# Side-chain preferences of an antibody Fv modelled against an ArsR family regulator

## The starting interface

The starting design was an antibody Fv modelled against an ArsR family transcriptional regulator from Mycetocola. All structures and effects described here were computed, and none was confirmed by experiment.

Target: MLTIASRVDVMNRLGRAMADPTRSRILMMLLDAPSYPAVLSRELELTRSNVSNHLSCLRDCGIVVAEPEGRQTRYEIADPHLTAALNMLVEITLAVDENAACIDPACAVPGCCEPGADA

Starting design: VH: QVQLQESGPGLVAPSQSLSITCTVSGFLLETADMNWVRQPPGKGLEWLGMIYGSGDTSYNSALKSRLSISKDNSKSQVFLKMNSLHTDDTARYYCARLHQYAFNYWGQGTTLTVSS VL: DIVLTQSPASLSASVGETVTITCRASGNIDKKLAWYQQKQGKSPQLLVYYADILADGVPSRFSGSGSGTQYSLKINSLQPDDFGSYYCQHSDGYISTFGGGTKLEIK

In silico complex, binder last:
């Protein structure tokens, strides 16, 4: 049964989806058009199983929908508002230190990745 | 840069067949939902049909018996064929790309006149 | 098949006025409705899609709204460049249809 996710849950699901470089590349492909596992595999130089696993993750997060189309499965972003938002996000410029970790599970910064750290 | 350009015969006699080509660039035709829309002089827009990225088609039910849409991904071309032309088929014919339930890109259109 | 009834068929308004064009669907279309502007001799241009999302480059004085079977396009502070014809359109991703159009004329 499908329900409407809370706004915080939407933000968290999107964060988890985009935290993987391969899923981000797949989402970028879907911004301009729906796509198919065979096309994504070819264009992104990924295996069919890798693409299918990531599409399943995106579908389970509610980010993409899948629909049969002939012998293929068509995937597209579930909500046009999400497509609009992602198109704005890709215009963002970040100044980054390539040597600094960004919210890394093995983060060395004291208190950074642990809730309730002592003062 | 997304571009769509229609080309066709311009003038055709009644009972003959129409063939119009839409040449596209700036996107992967293999994933695009390409549509044909026509507009008779001084009248509104009429959707004719669509070819999905996969190659499946859907058509306006009133015209389905006379229409065929196909494509060649390697040439970046979409084709509209219409049989048994009438003078009522006189119109400007557009190709357009459907995305998120709307036609976000349109060609300039090509005019077909059906006359003796 | 969904039928779109667009009203009014023609409309006259002055520069600076606010106008509203409506589109009624014969059944629930779940916000899958778009609005186009067509100037004389030109191709249609997308203004609004999914009922209320403004297309890239469209001025914010255009807005769309609606749900279910009732949809509207609103143009605030009408400019001389806004006259022309307006069409609503529905697609379910399989079949598409257009409203009959509204001709907007400047007084």
């Amino acid at each position: 049964m499908l329900t409407i996710a809370s706004r915080v849950d939407v933000m968290n699901r999107l964060g988890r989806a985009m935290a993987d470089p391969t899923r981000s590349r797949i989402l970028m492909m879907l911004l301009d058009a729906p796509s198919y596992p065979a096309v994504l595999s070819r264009e992104l130089e990924l295996t069919r199983s890798n693409v299918s696993n990531h599409l399943s993750c995106l579908r389970d997060c509610g980010i993409v929908v899948a629909e049969p189309e002939g012998r293929q499965t068509r995937y597209e972003i579930a909500d046009p508002h999400l497509t609009a938002a992602l198109n704005m996000l890709v215009e963002i410029t970040l100044a980054v230190d390539e040597n600094a970790a960004c919210i890394d599970p093995a983060c060395a910064v004291p208190g950074c990745c642990e809730p309730g750290a002592d003062a | 840069q997304v571009q769509l350009q229609e080309s066709g015969p311009g003038l055709v006699a009644p009972s003959q067949s129409l063939s119009i080509t839409c040449t596209v660039s700036g996107f992967l035709l293999e994933t695009a939902d390409m549509n044909w829309v026509r507009q008779p002089p001084g009248k509104g827009l009429e959707w004719l049909g669509m070819i999905y990225g996969s190659g499946d088609t859907s058509y306006n039910s009133a015209l389905k018996s006379r229409l065929s849409i196909s494509k060649d991904n390697s040439k970046s071309q979409v084709f509209l064929k219409m049989n048994s032309l009438h003078t009522d088929d006189t119109a400007r014919y557009y190709c357009a790309r459907l995305h998120q339930y709307a036609f976000n890109y349109w060609g300039q259109g090509t005019t077909l006149t059906v006359s003796s | 098949d969904i039928v779109l009834t667009q009203s009014p068929a023609s409309l006259s308004a002055s520069v600076g006025e606010t106008v509203t064009i409506t589109c009624r669907a014969s059944g629930n279309i779940d916000k899958k409705l778009a609005w186009y502007q067509q100037k004389q001799g030109k191709s249609p241009q997308l203004l609004v899609y999914y009922a209320d999302i403004l297309a890239d480059g469209v001025p914010s004085r255009f807005s769309g709204s609606g749900s279910g079977t009732q949809y509207s396009l609103k143009i605030n502070s009408l400019q001389p460049d806004d006259f022309g014809s307006y069409y609503c359109q529905h697609s379910d991703g399989y079949i598409s249809t257009f409203g009959g159009g509204t001709k907007l004329e400047i007084k």

With residues numbered sequentially along each chain, heavy-chain L28, E30 and T31 lay against the target's S35, Y36, V39 and E43, while heavy-chain E30 and D33 formed salt bridges with target R42 and R74, respectively. CDR-H2 met the target around Y36 and E69, and CDR-H3 reached D32, P80 and T83. Light-chain Y50, D52 and I53 gathered around target P80 and H81. Each mutant was made from, and compared with, the best design so far, termed the incumbent.

## The heavy-chain H3 and H2 loops

The first mutant, heavy-chain Y101→N, replaced a tyrosine that had no persistent contact with the target. Predicted affinity decreased relative to the starting design, which was retained. The asparagine made no lasting contact either, but neighbouring heavy-chain Q100 lost its packing against target P80 and its hydrogen bond to T83. The ring may therefore have helped to position the loop.

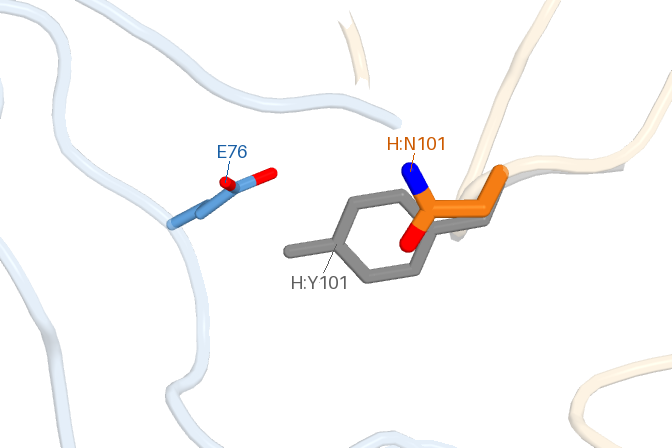
Heavy-chain Y101→N near target E76, with the old side chain in gray, the new one in orange and target residues in blue. Dashes in these pictures mark polar contacts in a single prediction; the text follows the consensus of the predictions, so the two can differ.

Heavy-chain D56→R replaced an aspartate that hydrogen-bonded to the backbone of target G70. This mutant was predicted to bind more strongly and became the incumbent. The arginine rested against target E69, and heavy-chain Q100 gained a hydrogen bond to the backbone of target I77. A positive charge plausibly suited the glutamate's surroundings better than a negative one, although no salt bridge appeared.

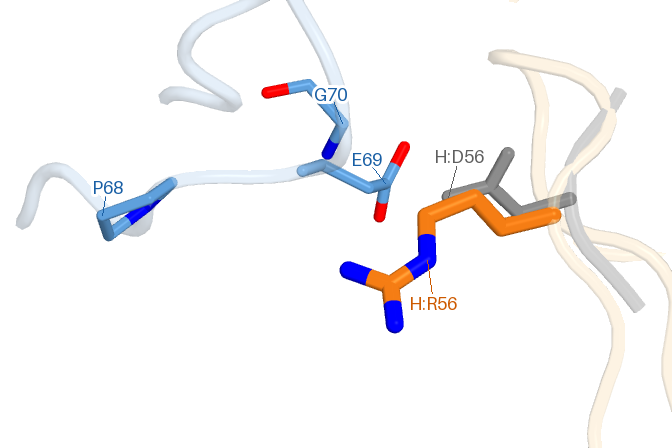
Heavy-chain D56→R with target P68, E69 and G70.

In heavy-chain H99→Y/light-chain Y94→K, the histidine had lain against target D32 and A33, whereas the tyrosine had no stable contact. The pair produced tighter modelled binding and was carried forward. Heavy-chain Y99 kept both contacts, extended to target P34 and E76, and hydrogen-bonded to the backbone of L30. Light-chain K94 found no regular partner, and heavy-chain Y101 lost a contact it had acquired with target P80. The larger ring and its hydroxyl offered a plausible explanation, but the two edits were not tested separately.

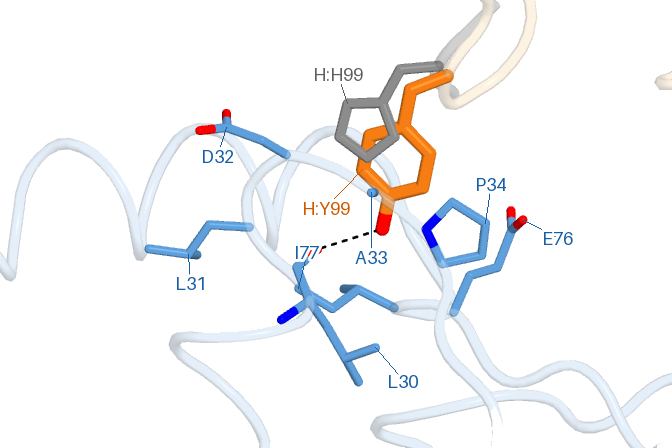
Heavy-chain H99→Y with target L30 to P34, E76 and I77.

## The surface around target P80

Light-chain Y50→R replaced an aromatic ring that sat against target P80 and H81. The mutant lost much of its predicted affinity and was discarded. It could not be placed reliably on the target, so its contacts were unknown. A flexible, charged chain was probably a poor substitute for a flat ring against proline and histidine.

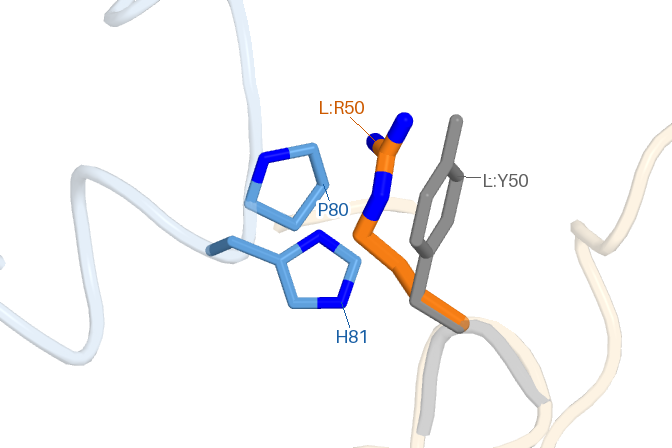
Light-chain Y50→R, superimposed on the incumbent's pose, with target P80 and H81.

Heavy-chain Q100→L replaced a glutamine that touched target P80 and T83 and hydrogen-bonded to both T83 and the I77 backbone. This mutant was expected to fall far short of the incumbent in binding and was set aside. Leucine preserved the packing but could form neither hydrogen bond. Heavy-chain Y99 also lost contact with target E76, while Y101 regained P80. The site appeared to need the polar amide as well as its bulk.

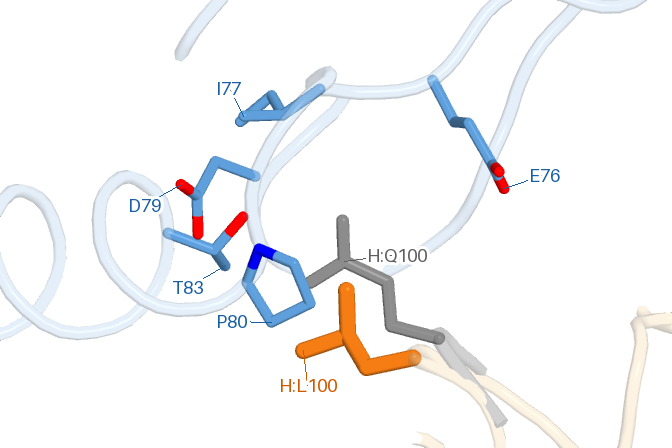
Heavy-chain Q100→L with target E76, I77, D79, P80 and T83.

Light-chain Y50→K again altered the ring covering target P80 and H81. Computed affinity decreased sharply, and the incumbent stood. As with arginine, no dependable binding arrangement emerged. The two results suggested that a long cation could not replace the ring, even with target D79 nearby.

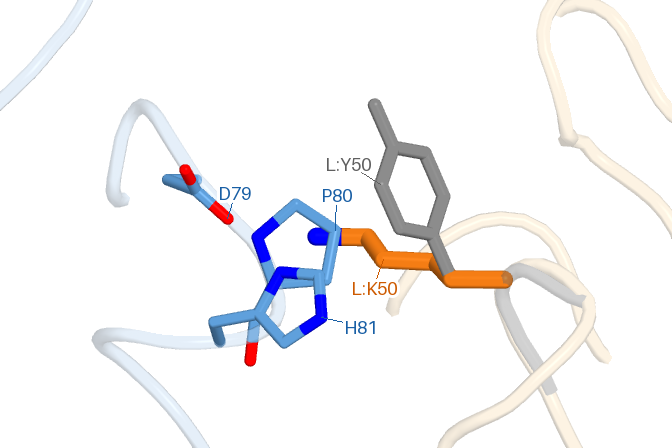
Light-chain Y50→K, superimposed on the incumbent's pose, with target D79, P80 and H81.

## The strands bearing target E69 and R74, and flanking sites

Heavy-chain S54→M replaced a serine that touched target E69 and hydrogen-bonded to it, with further backbone hydrogen bonds involving target Y36 and E69. The mutant was predicted to bind about as strongly as the incumbent and was not adopted. Methionine kept only the backbone bond with E69 but lay against Y36, E69 and Q72. The added packing may have offset the lost polar interactions.

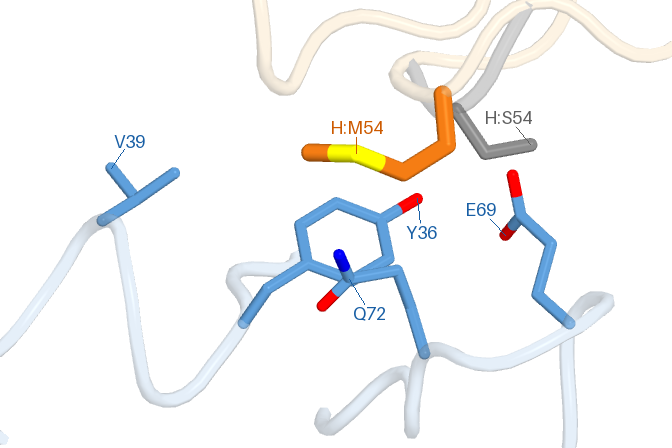
Heavy-chain S54→M with target Y36, V39, E69 and Q72.

In heavy-chain Y52→H/light-chain I53→Y, the tyrosine had rested on target E69, and the isoleucine on P80 and H81. Together the edits produced looser modelled binding, and neither was kept. Heavy-chain H52 touched E69 and hydrogen-bonded to it. Light-chain Y53 contacted target H81 and A84 but not P80, and light-chain D52 lost its hydrogen bond to H81. This disturbance of the light-chain patch was a possible cause, although neither edit was isolated.

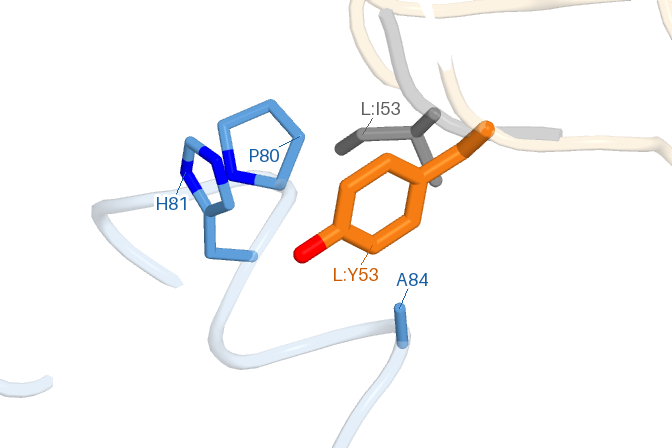
Light-chain I53→Y with target P80, H81 and A84.

Heavy-chain Y52→D changed the same tyrosine on target E69, this time alone. The mutant roughly kept its predicted affinity, leaving the incumbent in place. The aspartate put a negative charge close to E69, while heavy-chain S54 gained a hydrogen bond to target Q72. The contacts did not clearly explain why like charges were tolerated, but the ring appeared dispensable.

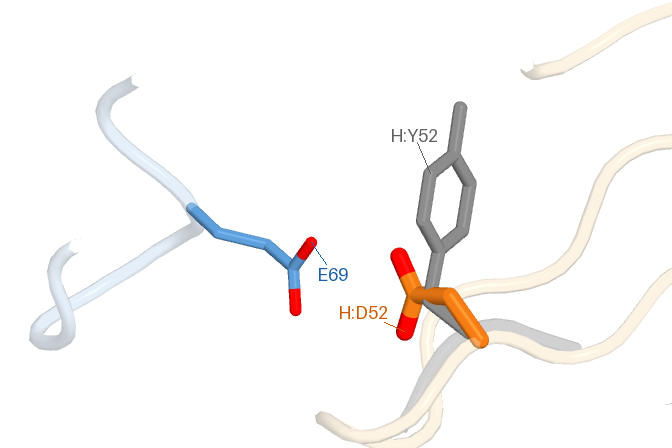
Heavy-chain Y52→D with target E69.

Heavy-chain T31→L/D33→R replaced a threonine lying against target S35, Y36 and V39 and an aspartate paired with target R74. This mutant was expected to bind far less well than the incumbent and was dropped. Leucine retained the threonine's contacts. The arginine formed a salt bridge with target E76 but pressed its positive charge against R74. Heavy-chain Y99 lost E76 and gained a hydrogen bond to the backbone of target L31, and heavy-chain R56 reached target G70. Exchanging attraction to R74 for repulsion was the likeliest cause, though the leucine could not be excluded.

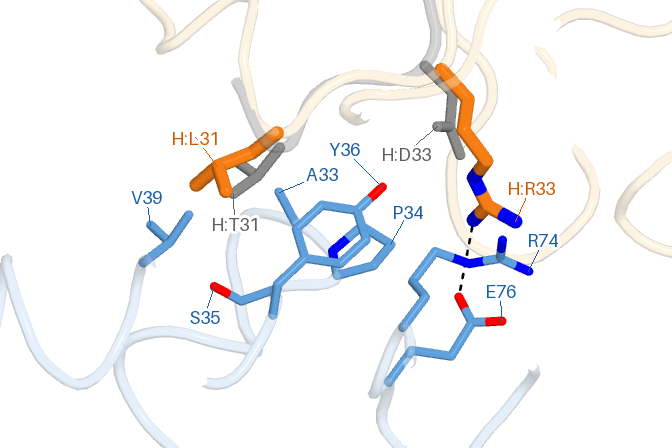
Heavy-chain T31→L/D33→R with target A33 to Y36, V39, R74 and E76.

## CDR-H3 and the adjoining light-chain patch

Heavy-chain Y99→K/Q100→V replaced the tyrosine contacting target L30, D32 to P34 and E76, along with the glutamine contacting I77, P80 and T83. Predicted affinity decreased steeply, so the incumbent was retained. The complex was too uncertain for contacts to be assigned. Losing the ring and the amide together probably deprived the loop of its anchors, but their separate contributions were unresolved.

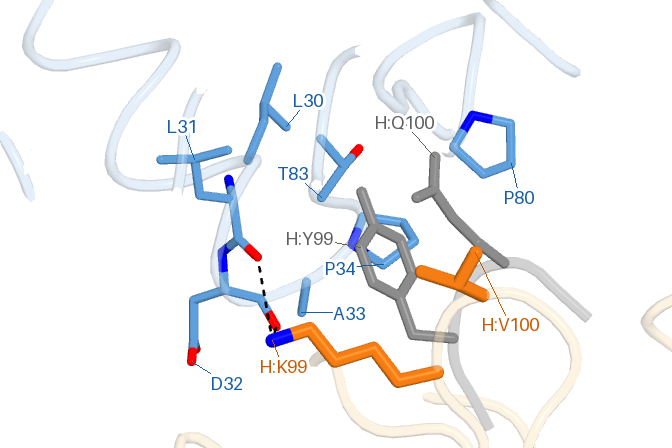
Heavy-chain Y99→K/Q100→V with target L30 to P34, P80 and T83.

Light-chain Y50→F removed only the hydroxyl from the ring on target P80 and H81. In the model, this mutant bound about as strongly as the incumbent, which it did not displace. Phenylalanine kept both contacts, and heavy-chain Y99 additionally touched target L31. Taken with the arginine and lysine mutants, this implied that the ring mattered and the hydroxyl added little.

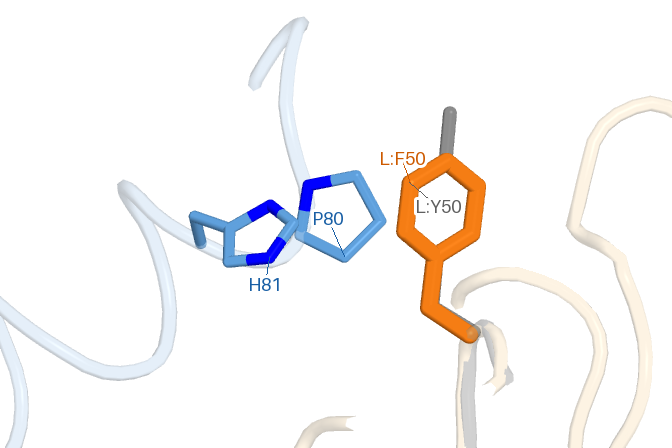
Light-chain Y50→F with target P80 and H81.

Heavy-chain Q100→R replaced the glutamine that bridged target I77 and T83 beside P80. The edit produced much looser predicted binding and was rejected. Arginine retained only the contact with P80. Heavy-chain Y99 shifted its hydrogen bond from the backbone of target L30 to that of L31 and lost P34, while heavy-chain R97 lost a hydrogen bond to the backbone of target D32. Like leucine, arginine failed to reproduce the amide's hydrogen bonds, and its length may have unsettled the loop.

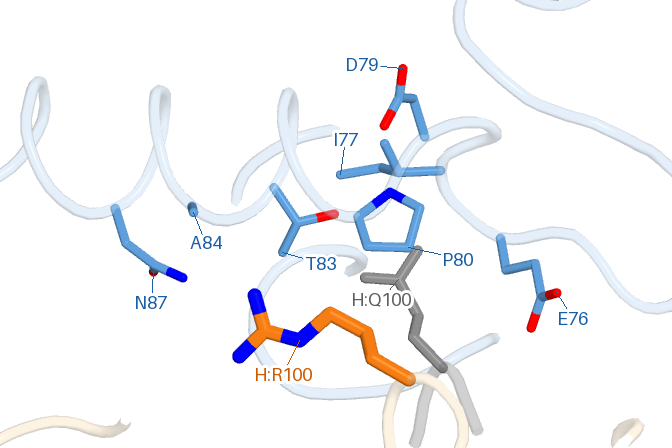
Heavy-chain Q100→R with target E76, I77, D79, P80, T83, A84 and N87.

## CDR-H2 and the target's strand glutamates

In heavy-chain Y52→R/S58→N, the tyrosine had leaned on target E69, and the serine had no consistent contact. The mutant gained predicted affinity and became the incumbent. Heavy-chain R52 formed salt bridges with target E67 and E69 and packed against E69 and R74, despite sharing the latter's charge. Heavy-chain N58 made no lasting contact, and heavy-chain T31 lost target Y36. Light-chain K94, introduced earlier, now also paired with E67. These salt bridges probably contributed, although the asparagine's role was not isolated, and the tolerance of aspartate at position 52 showed that charge alone did not govern the site.

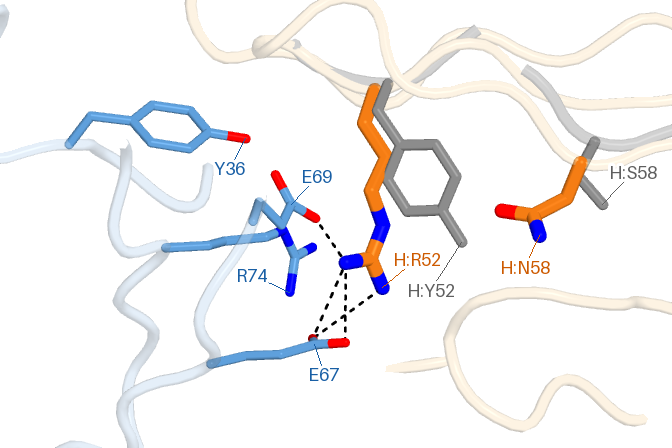
Heavy-chain Y52→R/S58→N with target Y36, E67, E69 and R74.

## What the target favored

The best design overall carried heavy-chain Y52→R/D56→R/S58→N/H99→Y and light-chain Y94→K. Its interface was modelled with confidence, and its predicted binding was far better than that of the starting design.

Final design: VH: QVQLQESGPGLVAPSQSLSITCTVSGFLLETADMNWVRQPPGKGLEWLGMIRGSGRTNYNSALKSRLSISKDNSKSQVFLKMNSLHTDDTARYYCARLYQYAFNYWGQGTTLTVSS VL: DIVLTQSPASLSASVGETVTITCRASGNIDKKLAWYQQKQGKSPQLLVYYADILADGVPSRFSGSGSGTQYSLKINSLQPDDFGSYYCQHSDGKISTFGGGTKLEIK

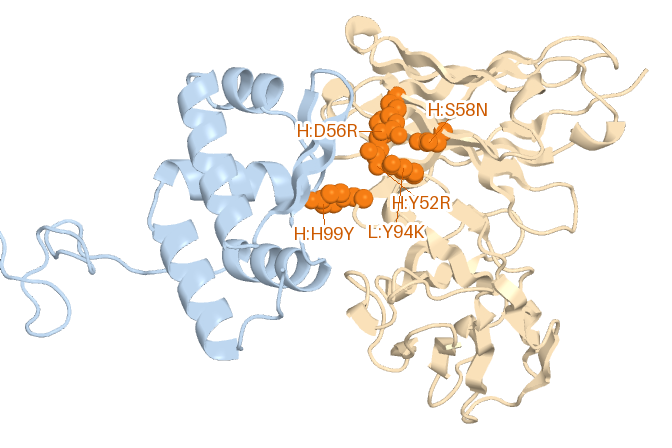
The whole final complex, with the target in pale blue, the binder in pale orange and side chains differing from the start as orange spheres.

The predictions favored a polar and aromatic core in CDR-H3: glutamine at heavy-chain 100 to hydrogen-bond with target I77 and T83, tyrosine at 99 to cover the D32 to P34 loop, and tyrosine at 101, apparently as support. Target P80 and H81 were best served by an aromatic ring at light-chain 50, either tyrosine or phenylalanine, with light-chain D52 and I53 alongside.

Around the strands, the models favored arginine at heavy-chain 56 beside target E69 and aspartate at heavy-chain 33 opposite R74. Arginine at heavy-chain 52 and lysine at light-chain 94 suited the acidic E67 and E69 patch, although the evidence for positions 33, 52, 94 and 99 came largely from paired edits. Heavy-chain 54 accepted serine or methionine. The predictions argued against long cations at light-chain 50, against leucine or arginine at heavy-chain 100, against asparagine at heavy-chain 101 and, less certainly, against a positive charge at heavy-chain 33 facing target R74.